# Design review: a minibinder for an M15B peptidase domain

The target is a peptidase M15B domain-containing protein from Pseudomonadota, and the sequence used may be a single domain of it. The binder has 65 residues, with two helices followed by a C-terminal tail.

Target sequence: MSEFNLYKERIQKLHVSLGIPKEYLEHSKQLLCVEPTQLVSTEPDFYGRRQRLTPEAFDAWSNMKQSAINDGVTVFLISAFRDAQYQHDLIARKIGEGRSLEQILRVNAAPGFSEHHTGRAVDLGTHDCDALEEAFEQTDAFVWLKRNAKSFGFVMSYPRGNAAGFAYEPWHWCFESPATEKEI

Starting binder: MTDKEIRKILRIIMKPIYIRIIAVERYLAKHGEDNKEAQEILKELEEEYDALEKVAKAYPPEPIN

Here is the predicted structure of the unmutated complex.
């Protein structure tokens, strides 16, 4: 059985465990996010936690952060890699706290459907903004990212009206490989 | 109090301190970094901010997506 099919089977088991309908995996409008084979530790995030990224995403992030520093702009990690089991455990905890699955899935991607599973996505913050809030778009960090992030291979995955149907996430940026960055 | 409420209170306190740090840093860059009074103000502001930041580090946000 292919590694991809084994991954899909693991995701399906996690979905069943949470009460997510069996057909979710095949019918979701959101893209299945495959976990990487290699990860490296980053610098500590704002909270002192080491995060993980693919080697290529970490190099790109490190270059981007240094360029922001050179321009006098503060940007730091809030979060990065999360595996599918982590996503399951997060949702299970919220269910145990009495939240409905429907409400949880409006805020948290189902296991397998978080872009953070790829090891290429970062949630970014700056000193004058609450973490993971839309107010991030009003910061100098966001202005800098809008101007500069693409040159480092990062795109904002969830602009207003995004195809995945997620809420607007100005803090969420994802490294794309050079082969996927071709313009039409 | 919830962790979210604590984070909000911390940022209410920390944001004006951060803004003042940036203003003093800009002043020093423009008018010379050897101004003793401005350097003392900056040091005090940084000490206050650093103390609050240590507390803030205990309250990471809930993940989104």

The site on the target is mostly loops. It takes in the stretch from T42 to R50, a helical segment from Y86 to K94, and a region around R82, V107, L132, F166, E169 and W171.

All structures and binding effects described here come from computation, and none has been measured. Each candidate is made from the working design, the best one so far, and compared with it. Edits always refer to the binder.

## Helix 2 and the tail

The first candidate pairs Y49E in helix 2 with P60L in the tail, and predicted affinity is about the same. The edits trade an aromatic ring for an acid and a rigid proline for leucine. Neither the starting design nor this candidate has a reliable placement on the target, so there are no contacts to interpret.

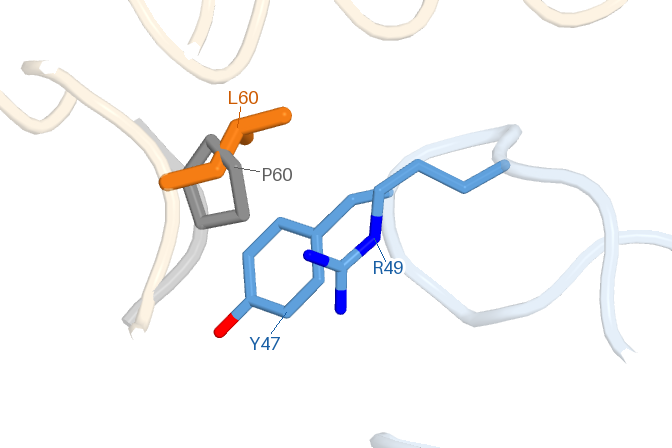
P60L is shown with target Y47 and R49; in the close-ups, the old side chain is gray, the new one orange and the target's residues blue. Dashes in these pictures mark polar contacts in a single prediction; the text goes by what most predictions agree on, which may be fewer bonds.

Y59K at the end of helix 2, together with N65W at the C-terminus, ranks worse. One edit adds positive charge and the other a bulky ring. The binding mode remains uncertain, and the loss cannot be assigned to either.

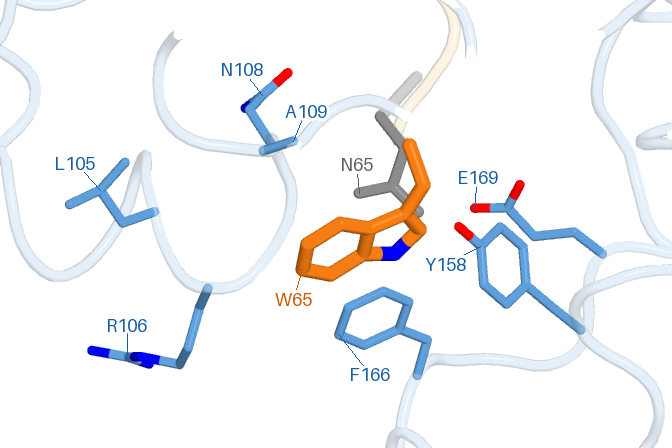
N65W is shown with target residues including N108, F166 and E169.

Combining E53D in helix 2 with E62Q in the tail is predicted to weaken binding. One acid is shortened and another neutralized, but with no dependable model of the complex, the cause stays open.

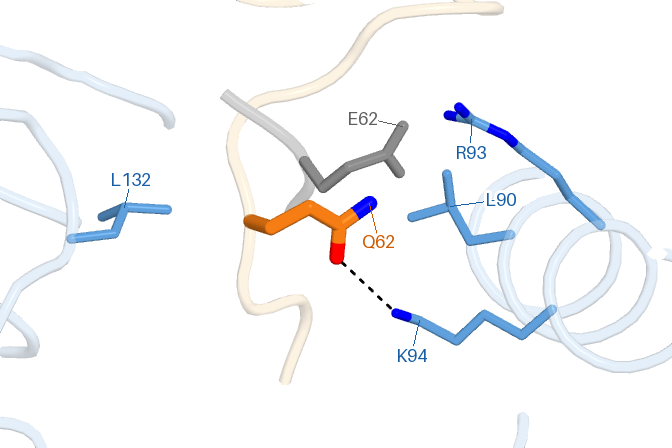
E62Q is shown with target L90, R93, K94 and L132.

Y49R, alone in helix 2, leaves computed binding roughly level. Like the earlier glutamate here, arginine brings no clear placement. The starting sequence remains the working design.

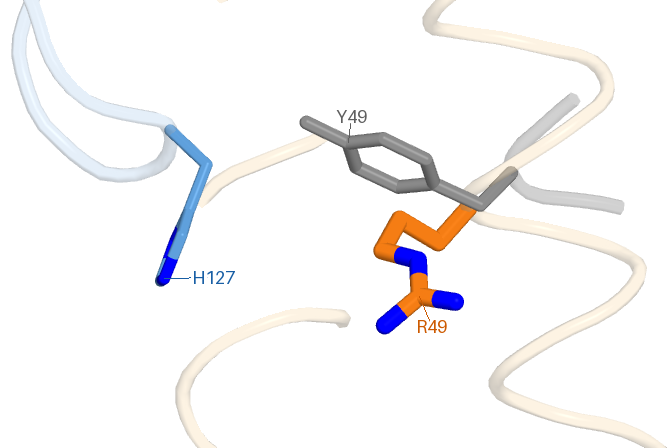
Y49R is shown with target H127.

With P60D, near the start of the tail, predicted affinity increases sharply. The binder now has a well-defined position, in which its D60 lies against target R49 and forms a salt bridge with it. That charge pair plausibly helps anchor the complex. Removing proline also frees the backbone, although leucine, tried with Y49E, gave no such gain. P60D is carried forward.

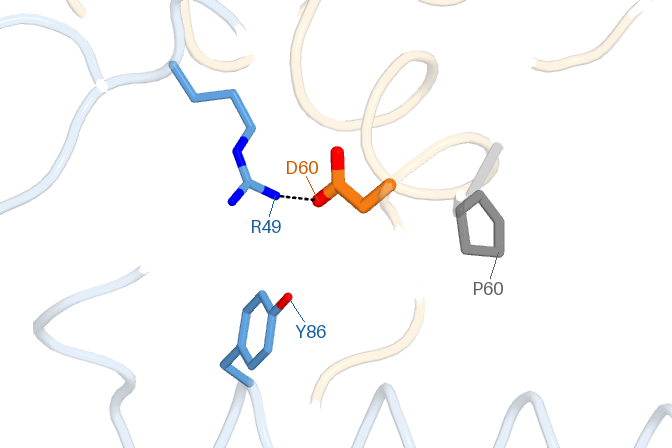
P60D is shown with target R49 and Y86, with the old binder laid onto the new pose.

## The helices and the target's T42–R50 loop

I22F in helix 1 ranks worse. Isoleucine only grazes target T42, E43 and P44, whereas phenylalanine rests against target S41 and T42. Elsewhere, binder D60 loses its packing against target R49, and binder R11 comes close to that same arginine. The larger ring may shift the binder, buying local contact at the price of repulsion between positive charges.

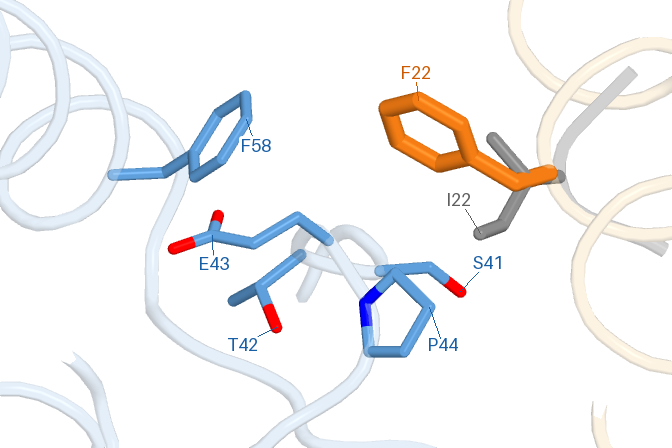
I22F is shown with target S41, T42, E43, P44 and F58.

Computed binding goes down with E46W in helix 2. Glutamate forms a salt bridge with target R50, and tryptophan simply packs against it. Aromatic rings can pair well with arginine, but here the charge pair appears to be worth more.

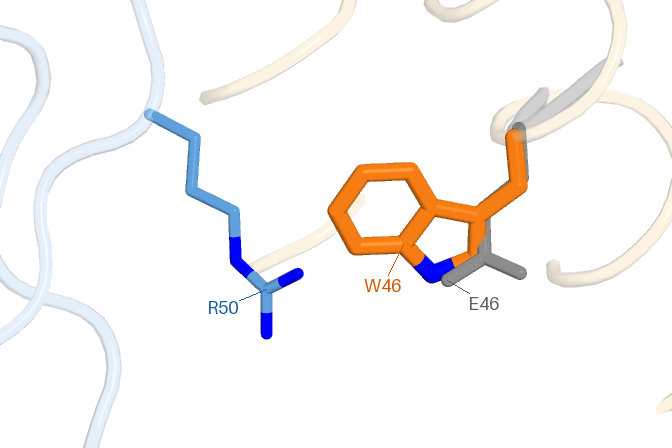
E46W is shown with target R50, with the old binder laid onto the new pose.

The next candidate joins Y18F in helix 1 to D60A in the tail and is predicted to strengthen binding. Tyrosine hydrogen-bonds to the backbone of target T42 and touches target P44, R49 and R50, while phenylalanine keeps only the P44 contact. Alanine gives up the salt bridge but sits against target Y47 and R49.

The surroundings rearrange too. Binder M14 meets target G48, and binder E53 packs against target R49 and hydrogen-bonds to the backbone of target R50. Binder Y49 loses its bond to that backbone, and binder R11 leaves target Y47. A better overall fit may explain the gain, though neither edit can be credited alone. Both enter the working design, so an acid at position 60 is evidently not essential.

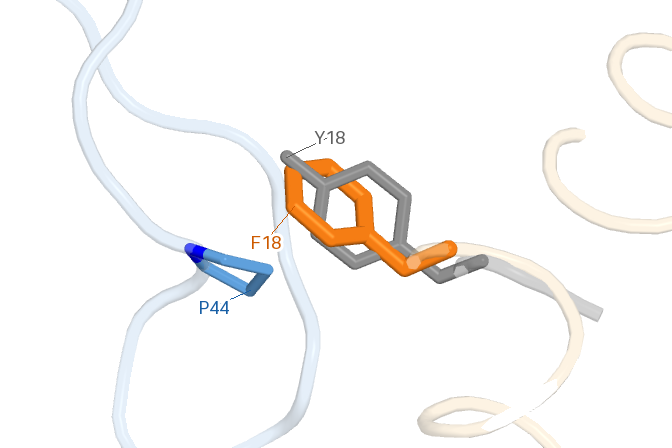
Y18F is shown with target P44, with the old binder laid onto the new pose.

F18R in helix 1 with A56N in helix 2 ranks far worse. Beforehand, phenylalanine covers target P44 and alanine just reaches target Y47; afterwards, the binder cannot be placed reliably. Arginine removes a nonpolar contact and adds positive charge near target R49 and R50, which is a plausible cause, but the larger, polar asparagine may contribute.

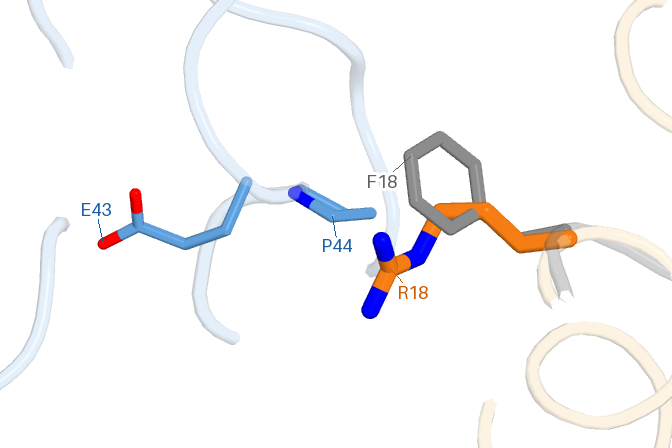
F18R is shown with target E43 and P44, with the variant laid onto the earlier design's pose.

## The tail's tip and helix 1

Predicted affinity decreases steeply with two tail edits, E62N and I64L. Glutamate's salt bridge with target R93 gives way to glancing contact with target R93 and L132. Isoleucine packs against target L132 and W171, and its backbone hydrogen-bonds to target R82. Leucine keeps none of this and only brushes other residues, including target V107 and E169.

Binder P63 trades its contacts with target Y86 and N108 for one with R82, and binder N65 loses a backbone hydrogen bond to target Q87. The tail seems to slip out of register, whether from the lost charge, the altered branching or both.

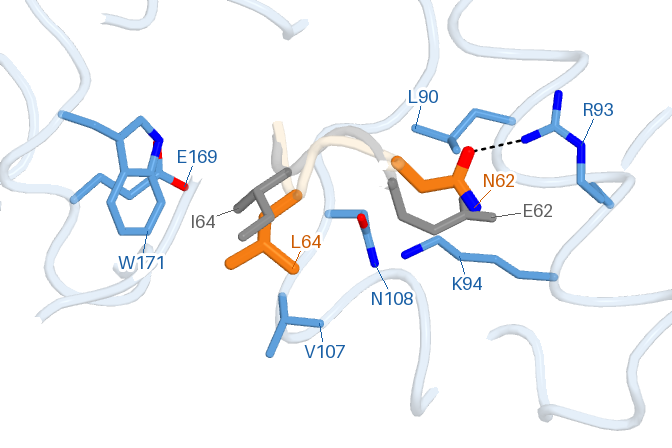
I64L and E62N are shown with target residues including R93, K94 and W171.

M14E in helix 1, combined with the terminal edit N65R, is predicted to weaken binding greatly. In the working design, methionine lies over target G48. Binder N65 hydrogen-bonds through its backbone to target R82, Q87, V107 and S114. It also packs against target F166 and hydrogen-bonds to target E169 and the backbone of target A109. The candidate has no trustworthy binding mode, so neither new side chain has contacts to inspect.

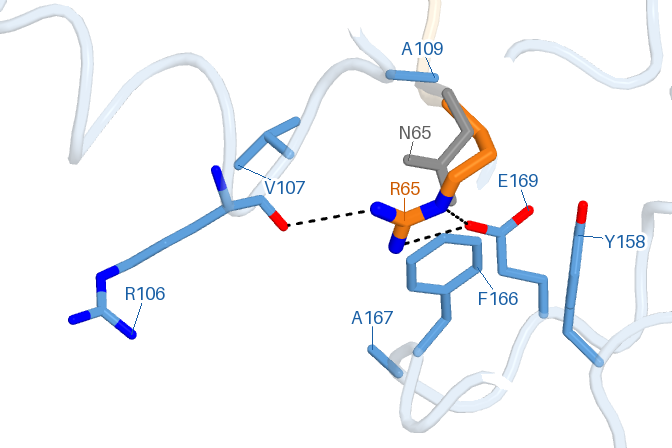
N65R is shown with target residues including V107, F166 and E169.

N65R by itself ranks about the same and is not adopted. Arginine keeps the backbone bonds to target Q87, V107 and S114, packs against target Y158 and F166, and forms a salt bridge with target E169. Binder I64 also reaches target V107, but the bonds to target R82 and A109 disappear, so gains and losses may cancel.

This result points to M14E as the main liability in the previous candidate. Glycine leaves the target's backbone exposed at G48, and methionine probably covers it better than a charged group that prefers water.

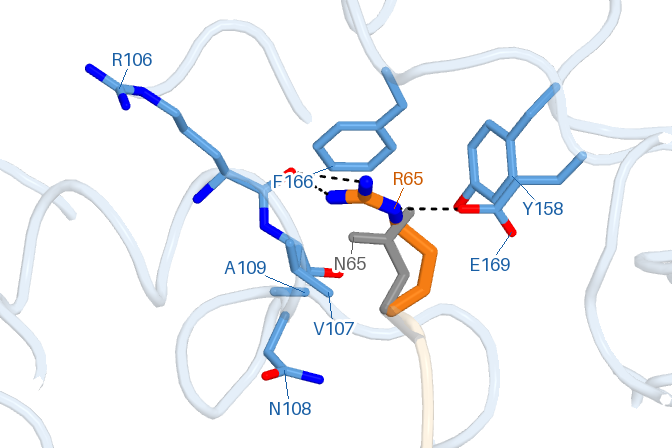
N65R alone is shown with target residues including V107, Y158, F166 and E169.

## Across the helices and tail

Computed binding goes up with K57D, late in helix 2. Lysine makes only marginal contact with target R49, while aspartate packs against it and forms a salt bridge. Binder F18 gains contact with target R50, and binder A60 no longer touches target R49. Replacing a like charge with an opposite one is the likely benefit, and it gives the arginine an acidic partner in place of the earlier D60. K57D joins the working design.

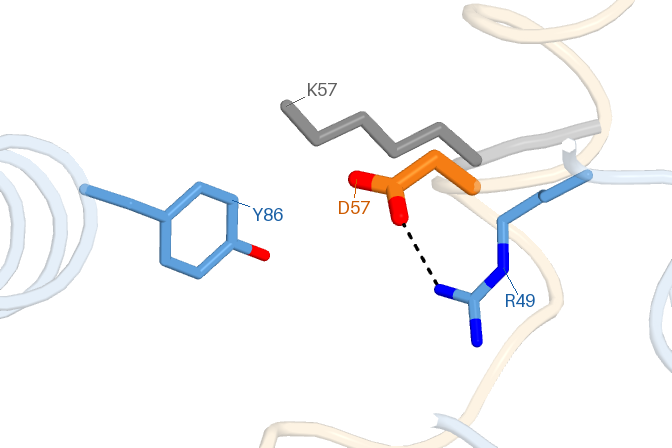
K57D is shown with target R49 and Y86.

For M14K in helix 1 plus I64H in the tail, predicted affinity decreases drastically, and the complex is no longer well defined. The edits put a charge where methionine covers target G48 and a polar ring where isoleucine meets target L132 and W171. Either could be responsible. The result agrees with the earlier candidates that altered these positions, though those were also double edits.

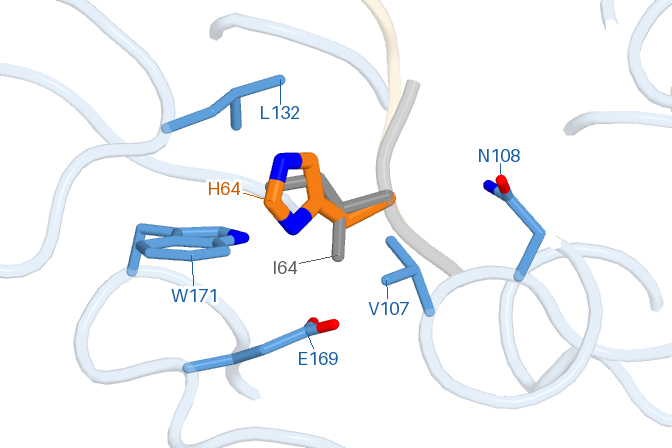
I64H is shown with target V107, N108, L132, E169 and W171.

D50S in helix 2 makes little difference to predicted binding, and the aspartate stays. Its salt bridge with target R50 becomes a faint contact from serine. Binder E53 also stops packing against that arginine, while binder E62 gains packing against target K94. This bridge may be dispensable because binder E46 offers the same arginine another acid.

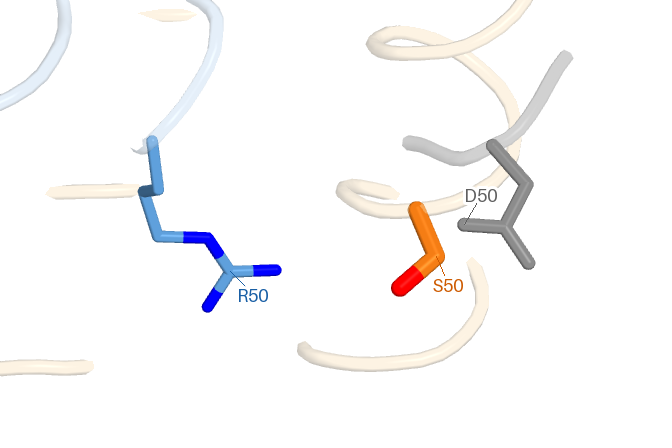
D50S is shown with target R50.

A60Y in the tail ranks far worse. Alanine touches target Y47, and tyrosine reaches both Y47 and R49. Binder E25 gains a hydrogen bond to target S41 and a salt bridge with target R50. However, binder R11 leaves target F46, binder M14 leaves target G48, and binder Y49 moves its hydrogen bond from the backbone of target G48 to that of R50. The large ring probably pushes the helices out of place, which fits the better results with the smaller aspartate and alanine.

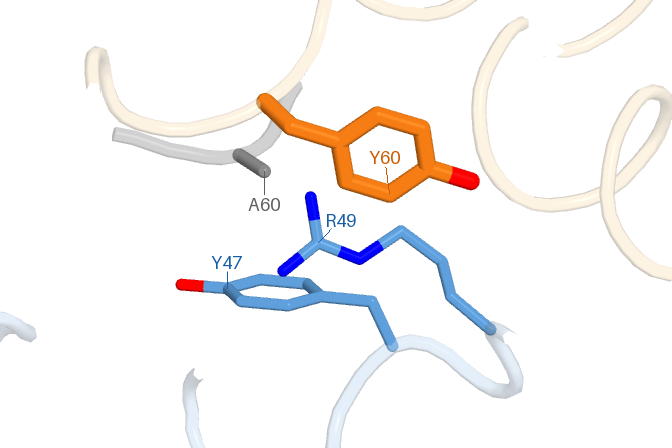
A60Y is shown with target Y47 and R49.

## What the target asks of a binder

The best design overall carries Y18F, K57D and P60A. It ranks far better than the start and has a confidently predicted interface.

Final binder: MTDKEIRKILRIIMKPIFIRIIAVERYLAKHGEDNKEAQEILKELEEEYDALEKVADAYAPEPIN

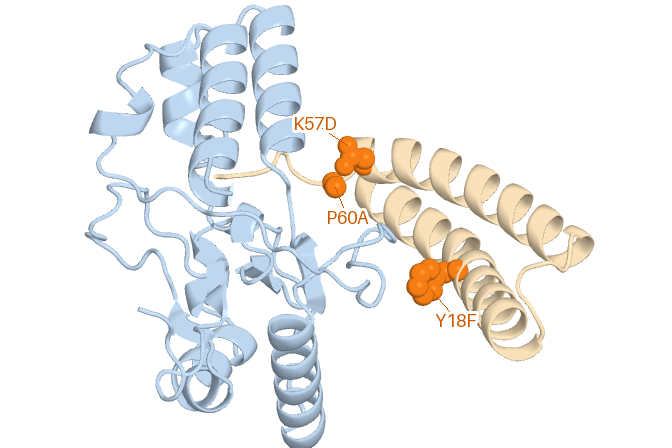
The whole final complex is shown with the target in pale blue, the binder in pale orange and the side chains that differ from the start as orange spheres.

The predictions favor acids on helix 2 facing the target's paired arginines. Binder D57 pairs with target R49, and binder E46, D50 and E53 pair with target R50. Single edits support an acid at 46 and 57, whereas position 50 tolerates serine.

On helix 1, the models favor nonpolar cover, with binder M14 over target G48 and binder F18 against target P44 and R50. Binder R7 and R11 pack against target Y47 and F46, and binder Y49 hydrogen-bonds to the backbone of target G48.

In the tail, they favor a small residue at 60 beside target Y47. Binder P61 and P63 add packing, binder E62 pairs with target K94 or R93, and binder I64 fits against target L132 and W171. Position 65 makes many of its bonds through the backbone and accepts asparagine or arginine.

The predictions argue against large rings at binder positions 22, 46 and 60, and against positive charge at 57. On the less certain evidence of paired edits, they also discourage charge at 14 or 18 and replacement of E62 or I64. A new local contact is unlikely to pay if it displaces the rest of the interface.